Designing a minibinder against a Pseudomonadota COQ10 START domain protein

The target was a coenzyme Q-binding protein COQ10 START domain-containing protein from Pseudomonadota. Its site combined a largely nonpolar helical surface with neighbouring strands and loops.

Target sequence: MIHIHKTALVPYRSRDMFTLVNDIDAYPRFLPWCKSTTILSQTSSQIVATITMGSVGLEKSFTTTNVIKPDESIEIHLLEGPFSQLQGRWTFQPLGEEGCKISLTMEFEISNQLLRMSLGPIFSKIVNSLVDAFVQRANELYGKS

Starting binder sequence: QSELLFHIAVKAYRQNPKATANEAVDAILGGKYGFSKAARKLVKKNAKTFKEQYRFVKKVMNLGDDDDDQ

Computed backbone of the complex, before any changes:
Amino acid sequence: MIHIHKTALVPYRSRDMFTLVNDIDAYPRFLPWCKSTTILSQTSSQIVATITMGSVGLEKSFTTTNVIKPDESIEIHLLEGPFSQLQGRWTFQPLGEEGCKISLTMEFEISNQLLRMSLGPIFSKIVNSLVDAFVQRANELYGKS
Amino acid sequence: QSELLFHIAVKAYRQNPKATANEAVDAILGGKYGFSKAARKLVKKNAKTFKEQYRFVKKVMNLGDDDDDQ
Repeated sequence: MIHIHKTALVPYRSRDMFTLVNDIDAYPRFLPWCKSTTILSQTSSQIVATITMGSVGLEKSFTTTNVIKPDESIEIHLLEGPFSQLQGRWTFQPLGEEGCKISLTMEFEISNQLLRMSLGPIFSKIVNSLVDAFVQRANELYGKS
Repeated sequence: QSELLFHIAVKAYRQNPKATANEAVDAILGGKYGFSKAARKLVKKNAKTFKEQYRFVKKVMNLGDDDDDQ
């Protein structure tokens, strides 16, 4: 079981950071590992989405159900994919009126031994880079400098 | 077969992270890294796809490294 916990402090409101992370349709535009995303269903409290990692000649997909508390948290649960376990949680804690502490906890296990030795390191690096990727995207979208 | 090719790409990257995709193919076909005859044949037949997968591995494994290049 791999455990990852990452945080960042940003000068953007929790609502804005939540909106950015919850906009799964946008992921392929700024996450270089993300080939495509498909929203299978979406309400204010739940998203079911398939994320495809890879490039030309390589595709690995997984499907999650995300349980949403608007502006506060996104819980990630596995529906399908090359994992025996995958669960995660984004949290967005307000810091005053204009700041936010964004946090990600993720736990996963790859079910197949061959894939564990290859996809495991890849997915671990992807998850470890996620908070910084969203901070960088927020700077592009919301930042002045 | 696609999964095996990807596994070879990850293992080749770990053996020499600084190698280019072309250098990785040459090293594998030249008998480096201890891959089986079947694995080397698979890479030779699928060299274009292997290089694309290898470049993806390099891209992912270097995420965030720009901030560390100080």

The 70-residue binder met the site with its first and third helices and the loop after the third. All structures, and all judgments of whether an edit raised, lowered or preserved binding, were computed rather than measured. Each candidate was made from the best design so far and compared with it. Residues below are the binder's unless labelled as the target's.

Per the model, Phe56→Thr probably impaired recognition of the target severely. In the third helix, Phe56 had rested against target Trp33, Gly54 and Leu58. The candidate had no reliable bound structure, perhaps because a small, polar side chain could not fill the ring's space. The edit was dropped.

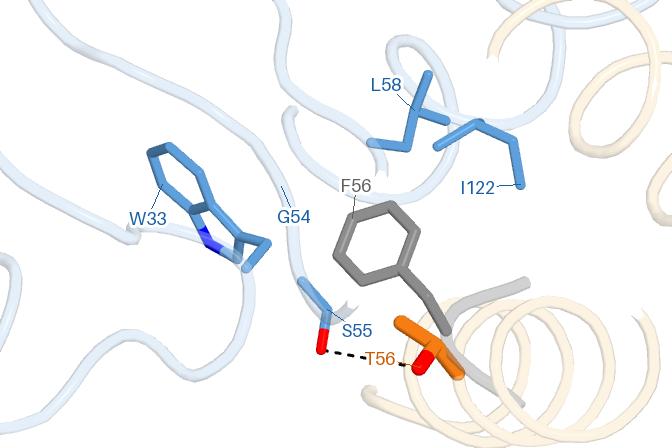
Phe56→Thr near target Trp33, Gly54 and Leu58, with the old side chain gray, the new one orange and target residues blue. Here and below, any dashes link polar atoms that lie close in one sampled model; the text counts only contacts that most of the models share.

Applied to this binder, Gln53→His + Val60→Ile was predicted to be highly detrimental to binding. On the third helix, Gln53 had hydrogen-bonded to the backbone of target Gly57 and touched target Leu58, while Val60 lay against target Ile122, Lys125 and Ile126. The model could not place this candidate confidently. Either a lost hydrogen bond or crowding could have been responsible, and neither edit was kept.

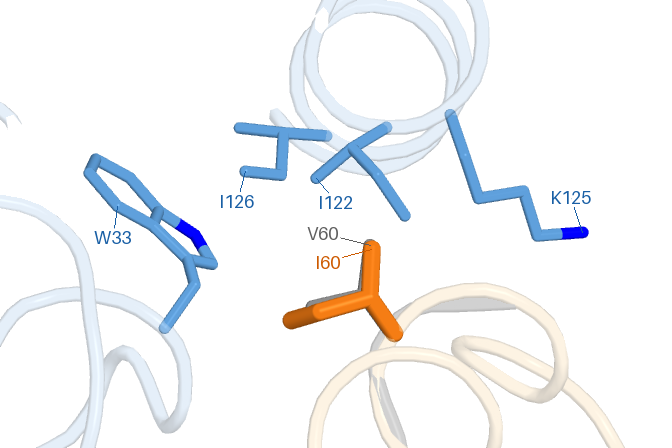
Val60→Ile near target Ile122, Lys125 and Ile126.

Val57→Leu was expected to leave the binder binding less tightly. Both side chains touched target Ile122 from the third helix, but with leucine present Met61 lost its hold on that residue, although Glu3 gained packing against target Lys60. The longer side chain may have displaced its neighbour. Valine stayed.

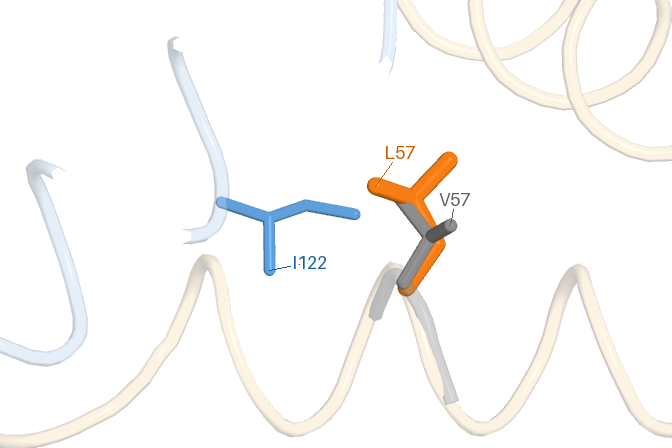
Val57→Leu beside target Ile122.

In the model, Phe56→Tyr probably damaged recognition badly and was discarded. No dependable complex emerged. Tyrosine adds only a hydroxyl, which may have lacked room or a partner where the ring met target Trp33, Gly54 and Leu58.

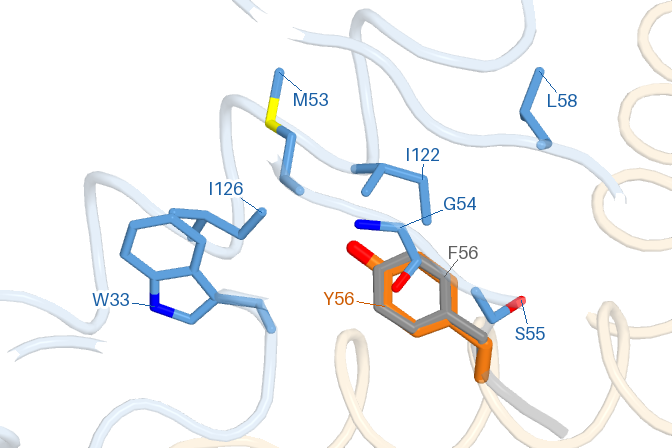
Phe56→Tyr among target Trp33, Met53, Gly54 and Leu58.

Phe56→Leu was predicted to be very harmful to binding and was also discarded. Again the binder's placement was uncertain. Nonpolar character alone seemed insufficient here, since leucine lacks the broad, flat face that phenylalanine presented to the target.

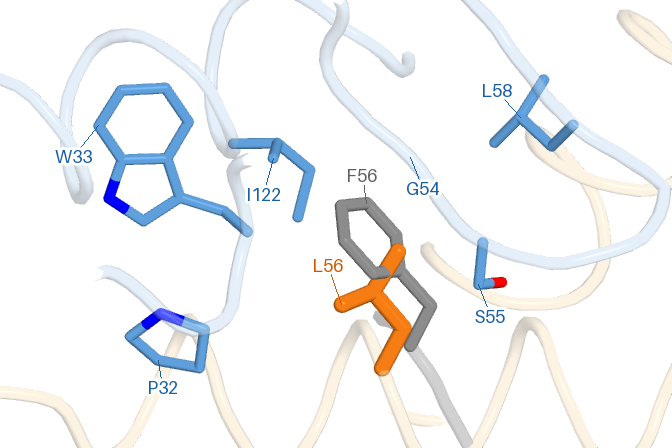
Phe56→Leu near target Trp33, Gly54 and Leu58.

Phe6→Ser + Glu52→Gly probably loosened binding, by the model's estimate. In the first helix, Phe6 had covered target Leu58, Ser118 and Ile122, whereas serine only grazed the first two. In the third, glycine gave up Glu52's contact with target Val56 and merely brushed target Ser55. Val57 also lost target Ile122. Both edits removed packing surface, so their effects could not be separated, and both were dropped.

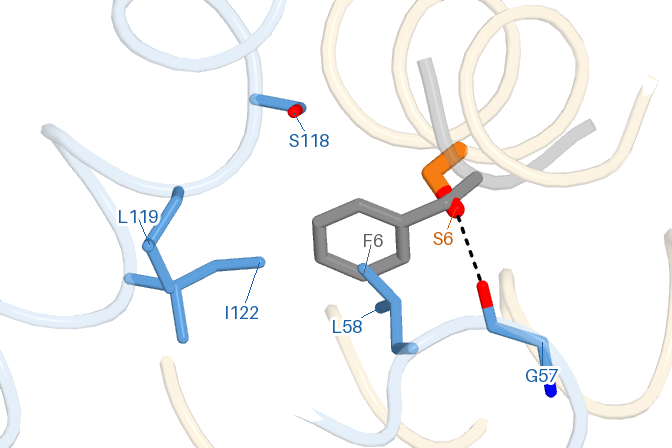
Phe6→Ser near target Leu58, Ser118 and Ile122.

According to the model, Leu63→Phe probably impaired recognition. From the loop, Leu63 had touched target Pro32, Ile126 and Ser129, and its backbone had hydrogen-bonded to target Lys125. Phenylalanine reached target Ala133 but lost both target Ile126 and the hydrogen bond, suggesting that the ring shifted the loop. Leucine was retained.

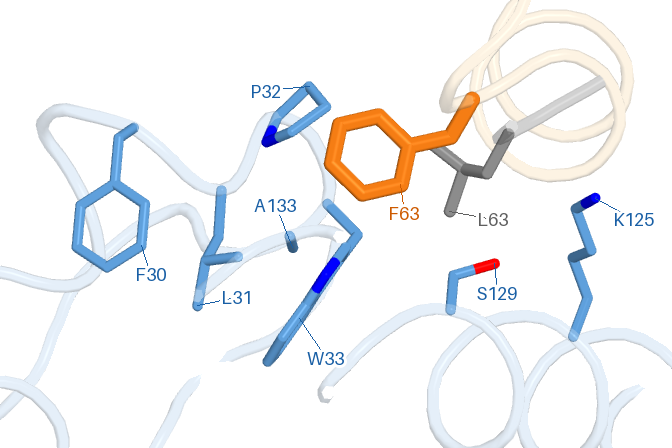
Leu63→Phe near target Pro32, Lys125, Ser129 and Ala133.

Arg14→Phe was predicted to be beneficial for binding, and the candidate became the best design so far. Both side chains touched target Pro121 from the first helix, so the contacts did not explain the gain. An aromatic face may suit a proline ring better than a flexible, charged chain does.

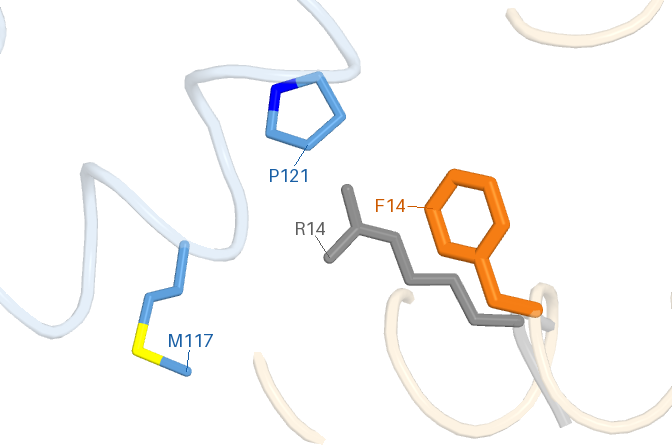
Arg14→Phe near target Met117 and Pro121.

Met61→Thr was expected to leave the binder binding far less tightly. Methionine had extended from the third helix to target Ile122 and Lys125. Threonine hardly reached either, and Val60 also lost target Lys125. The side chain was apparently too short, and methionine stayed.

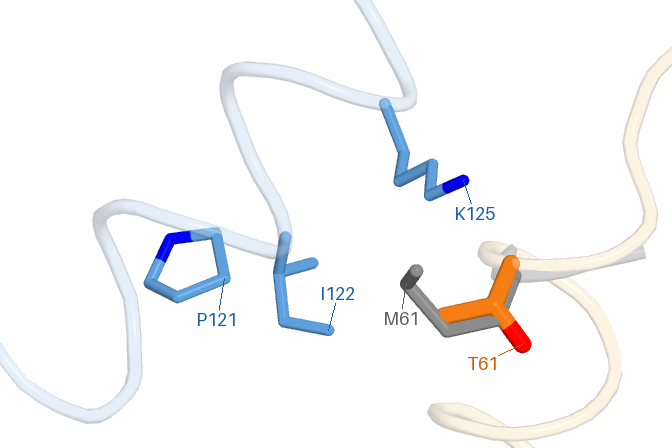
Met61→Thr near target Pro121, Ile122 and Lys125.

Per the model, Glu3→Asp + Phe6→Leu probably enhanced recognition, and both edits were carried forward. Glu3 had formed a salt bridge with target Lys60 in the starting design but by now scarcely touched it. Aspartate restored the bridge and met target Leu114 and Leu115, while Leu6 kept phenylalanine's partners. Leu4 gained target Leu114, although Val57 and Met61 lost target Ile122. The first helix may have settled more snugly, but neither edit could be credited alone.

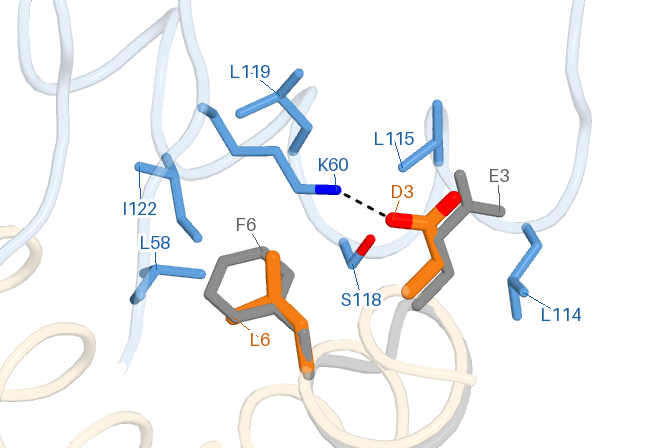
Glu3→Asp + Phe6→Leu near target Leu58, Lys60, Leu114, Ser118 and Ile122.

Applied to this binder, Val60→Ala was predicted to be detrimental to binding and was not kept. Alanine lost target Ile126 and only skimmed target Ile122 and Lys125. Leu63 gained target Trp33, but the hydrogen bonds from Lys59 to the backbone of target Pro32 and from Leu63 to target Lys125 disappeared. Valine's bulk probably helped hold this region in position.

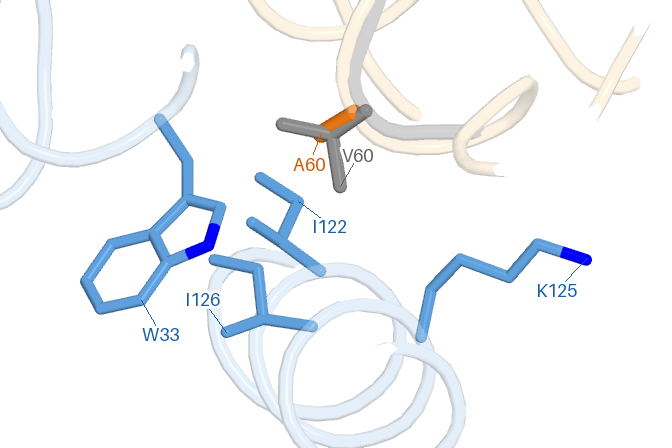
Val60→Ala near target Ile122, Lys125 and Ile126.

Leu6→His probably left the binder holding the target much less tightly in the model. Histidine still touched target Leu58 and Ser118 but missed target Ile122, and Asp3, Leu4 and Glu52 each lost packing. A polar ring seemed poorly suited to this mostly greasy patch, so leucine remained.

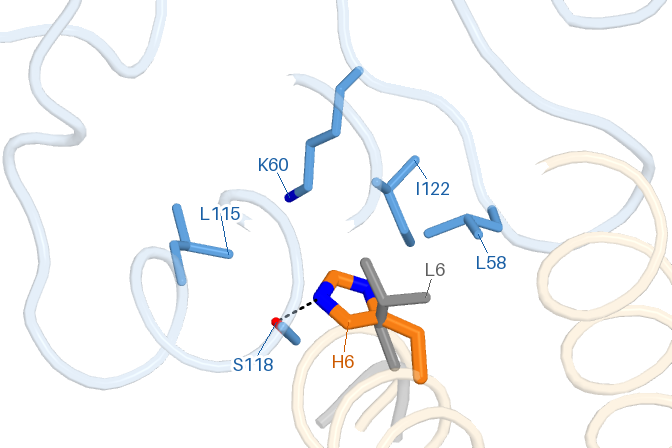
Leu6→His near target Leu58, Ser118 and Ile122.

In the model, Met61→Tyr probably impaired recognition severely and was dropped. Tyrosine kept methionine's contact with target Lys125, touched target Pro121 and hydrogen-bonded to that proline's backbone. However, Leu63 lost its backbone hydrogen bond to target Lys125. The rigid ring may have pushed the adjoining loop out of place.

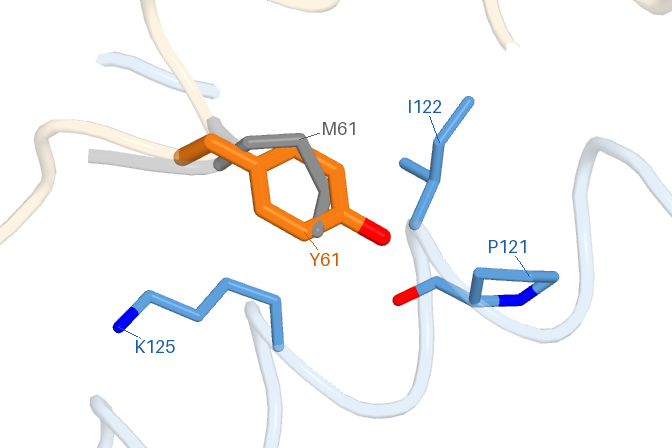
Met61→Tyr near target Pro121, Ile122 and Lys125.

Val60→Phe was predicted to be highly unfavorable for binding and was set aside. The model found no convincing docked arrangement. The space beside target Ile122, Lys125 and Ile126, apparently underfilled by alanine, was probably too small for a ring.

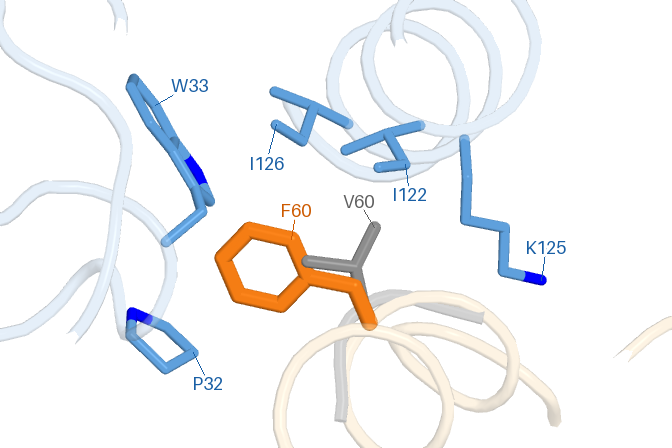
Val60→Phe near target Trp33, Ile122, Lys125 and Ile126.

Phe56→Trp was expected to leave the binder binding about as tightly. Tryptophan kept phenylalanine's partners, added target Met53, Ser55 and Ile122, and hydrogen-bonded to the backbones of target Trp33 and Gly54. Those gains may have been offset as Lys59 lost its hydrogen bond to target Pro32 and Glu52 lost target Gly57. Phenylalanine was retained.

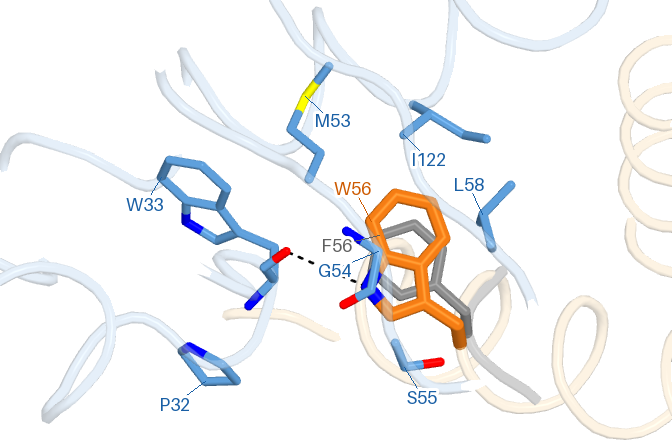
Phe56→Trp among target Trp33, Met53, Gly54, Leu58 and Ile122.

Per the model, His7→Tyr probably enhanced recognition, giving a new best design so far. Both rings lay against target Leu114 and Met117 from the first helix, and Met61 now regained target Ile122. The larger ring may have covered those nonpolar side chains more fully.

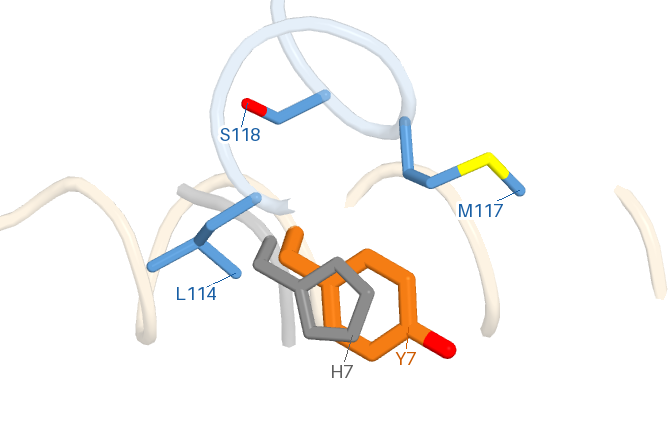
His7→Tyr near target Leu114, Met117 and Ser118.

Applied to the updated binder, Phe56→Thr was predicted to be strongly detrimental to binding and was dropped. This time a complex could be modelled. Threonine hydrogen-bonded to target Ser55 and touched target Leu58 but lost target Trp33 and Gly54, while Met61 lost target Pro121 and Ile122. The polar contact apparently could not replace the ring's packing.

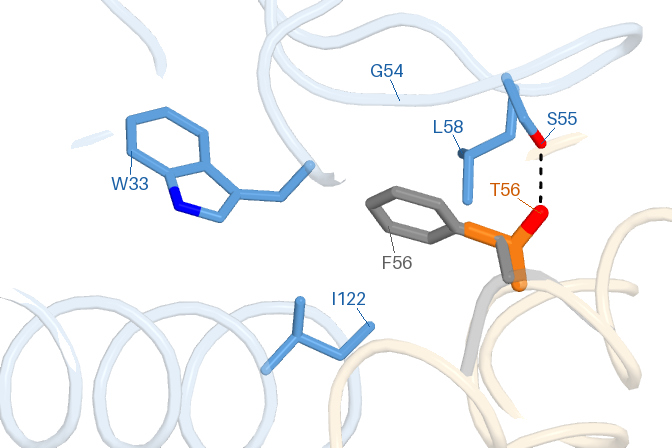
Phe56→Thr near target Trp33, Gly54, Ser55 and Leu58.

Asn22→Asp probably left binding about as tight, by the model's estimate, and was not adopted. Neither side chain made lasting contact with the target from the second helix, which likely explained why the added charge mattered little.

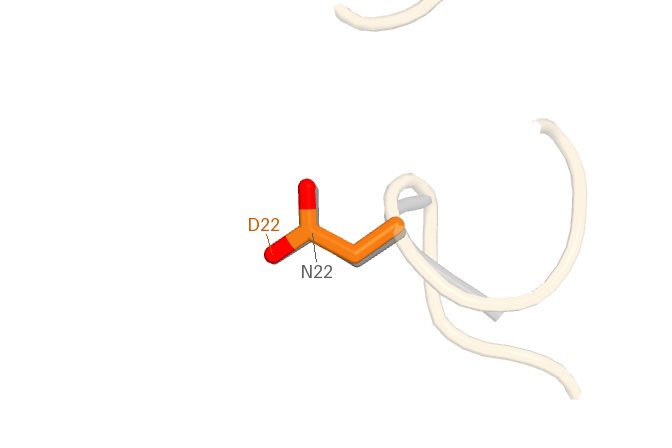
Asn22→Asp, with no target residue close enough to be drawn.

The best design overall carried Glu3→Asp + Phe6→Leu + His7→Tyr + Arg14→Phe, all in the first helix. It was predicted to bind far better than the starting design, with a confidently modelled interface, although Phe14 was not among its steady contacts.

Final binder sequence: QSDLLLYIAVKAYFQNPKATANEAVDAILGGKYGFSKAARKLVKKNAKTFKEQYRFVKKVMNLGDDDDDQ

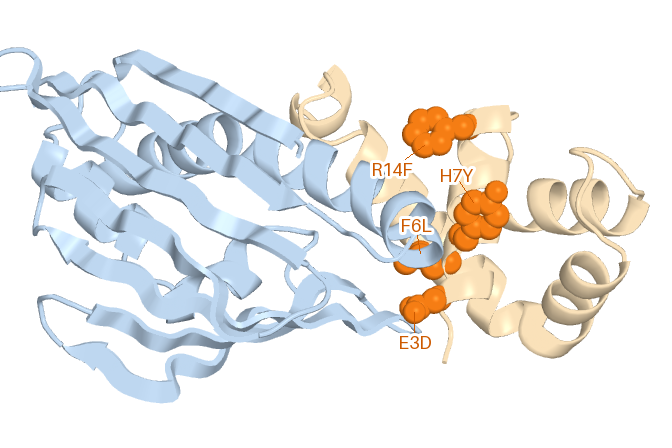
The final complex, with the target pale blue, the binder pale orange and side chains that differ from the start shown as orange spheres.

On the binder's first helix, the predictions favored tyrosine at position 7 against target Leu114 and Met117, and phenylalanine over arginine at 14. They also favored, as a pair, aspartate at 3 for a salt bridge with target Lys60 and leucine at 6 against target Leu58 and Ile122. Candidates with a polar residue at 6 fared worse.

On the third helix and loop, the predictions favored a close fit: phenylalanine or tryptophan at 56 against target Trp33, Gly54 and Leu58, compact valines at 57 and 60, flexible methionine at 61 and leucine at 63. The favored design also kept the hydrogen bonds from Gln53 and Lys59 to the target's backbone, and from Leu63's backbone to target Lys125. The choices to avoid, as modelled, were threonine, leucine or tyrosine at 56, leucine at 57, shortened side chains at 60 or 61, and aromatic rings at 60, 61 or 63.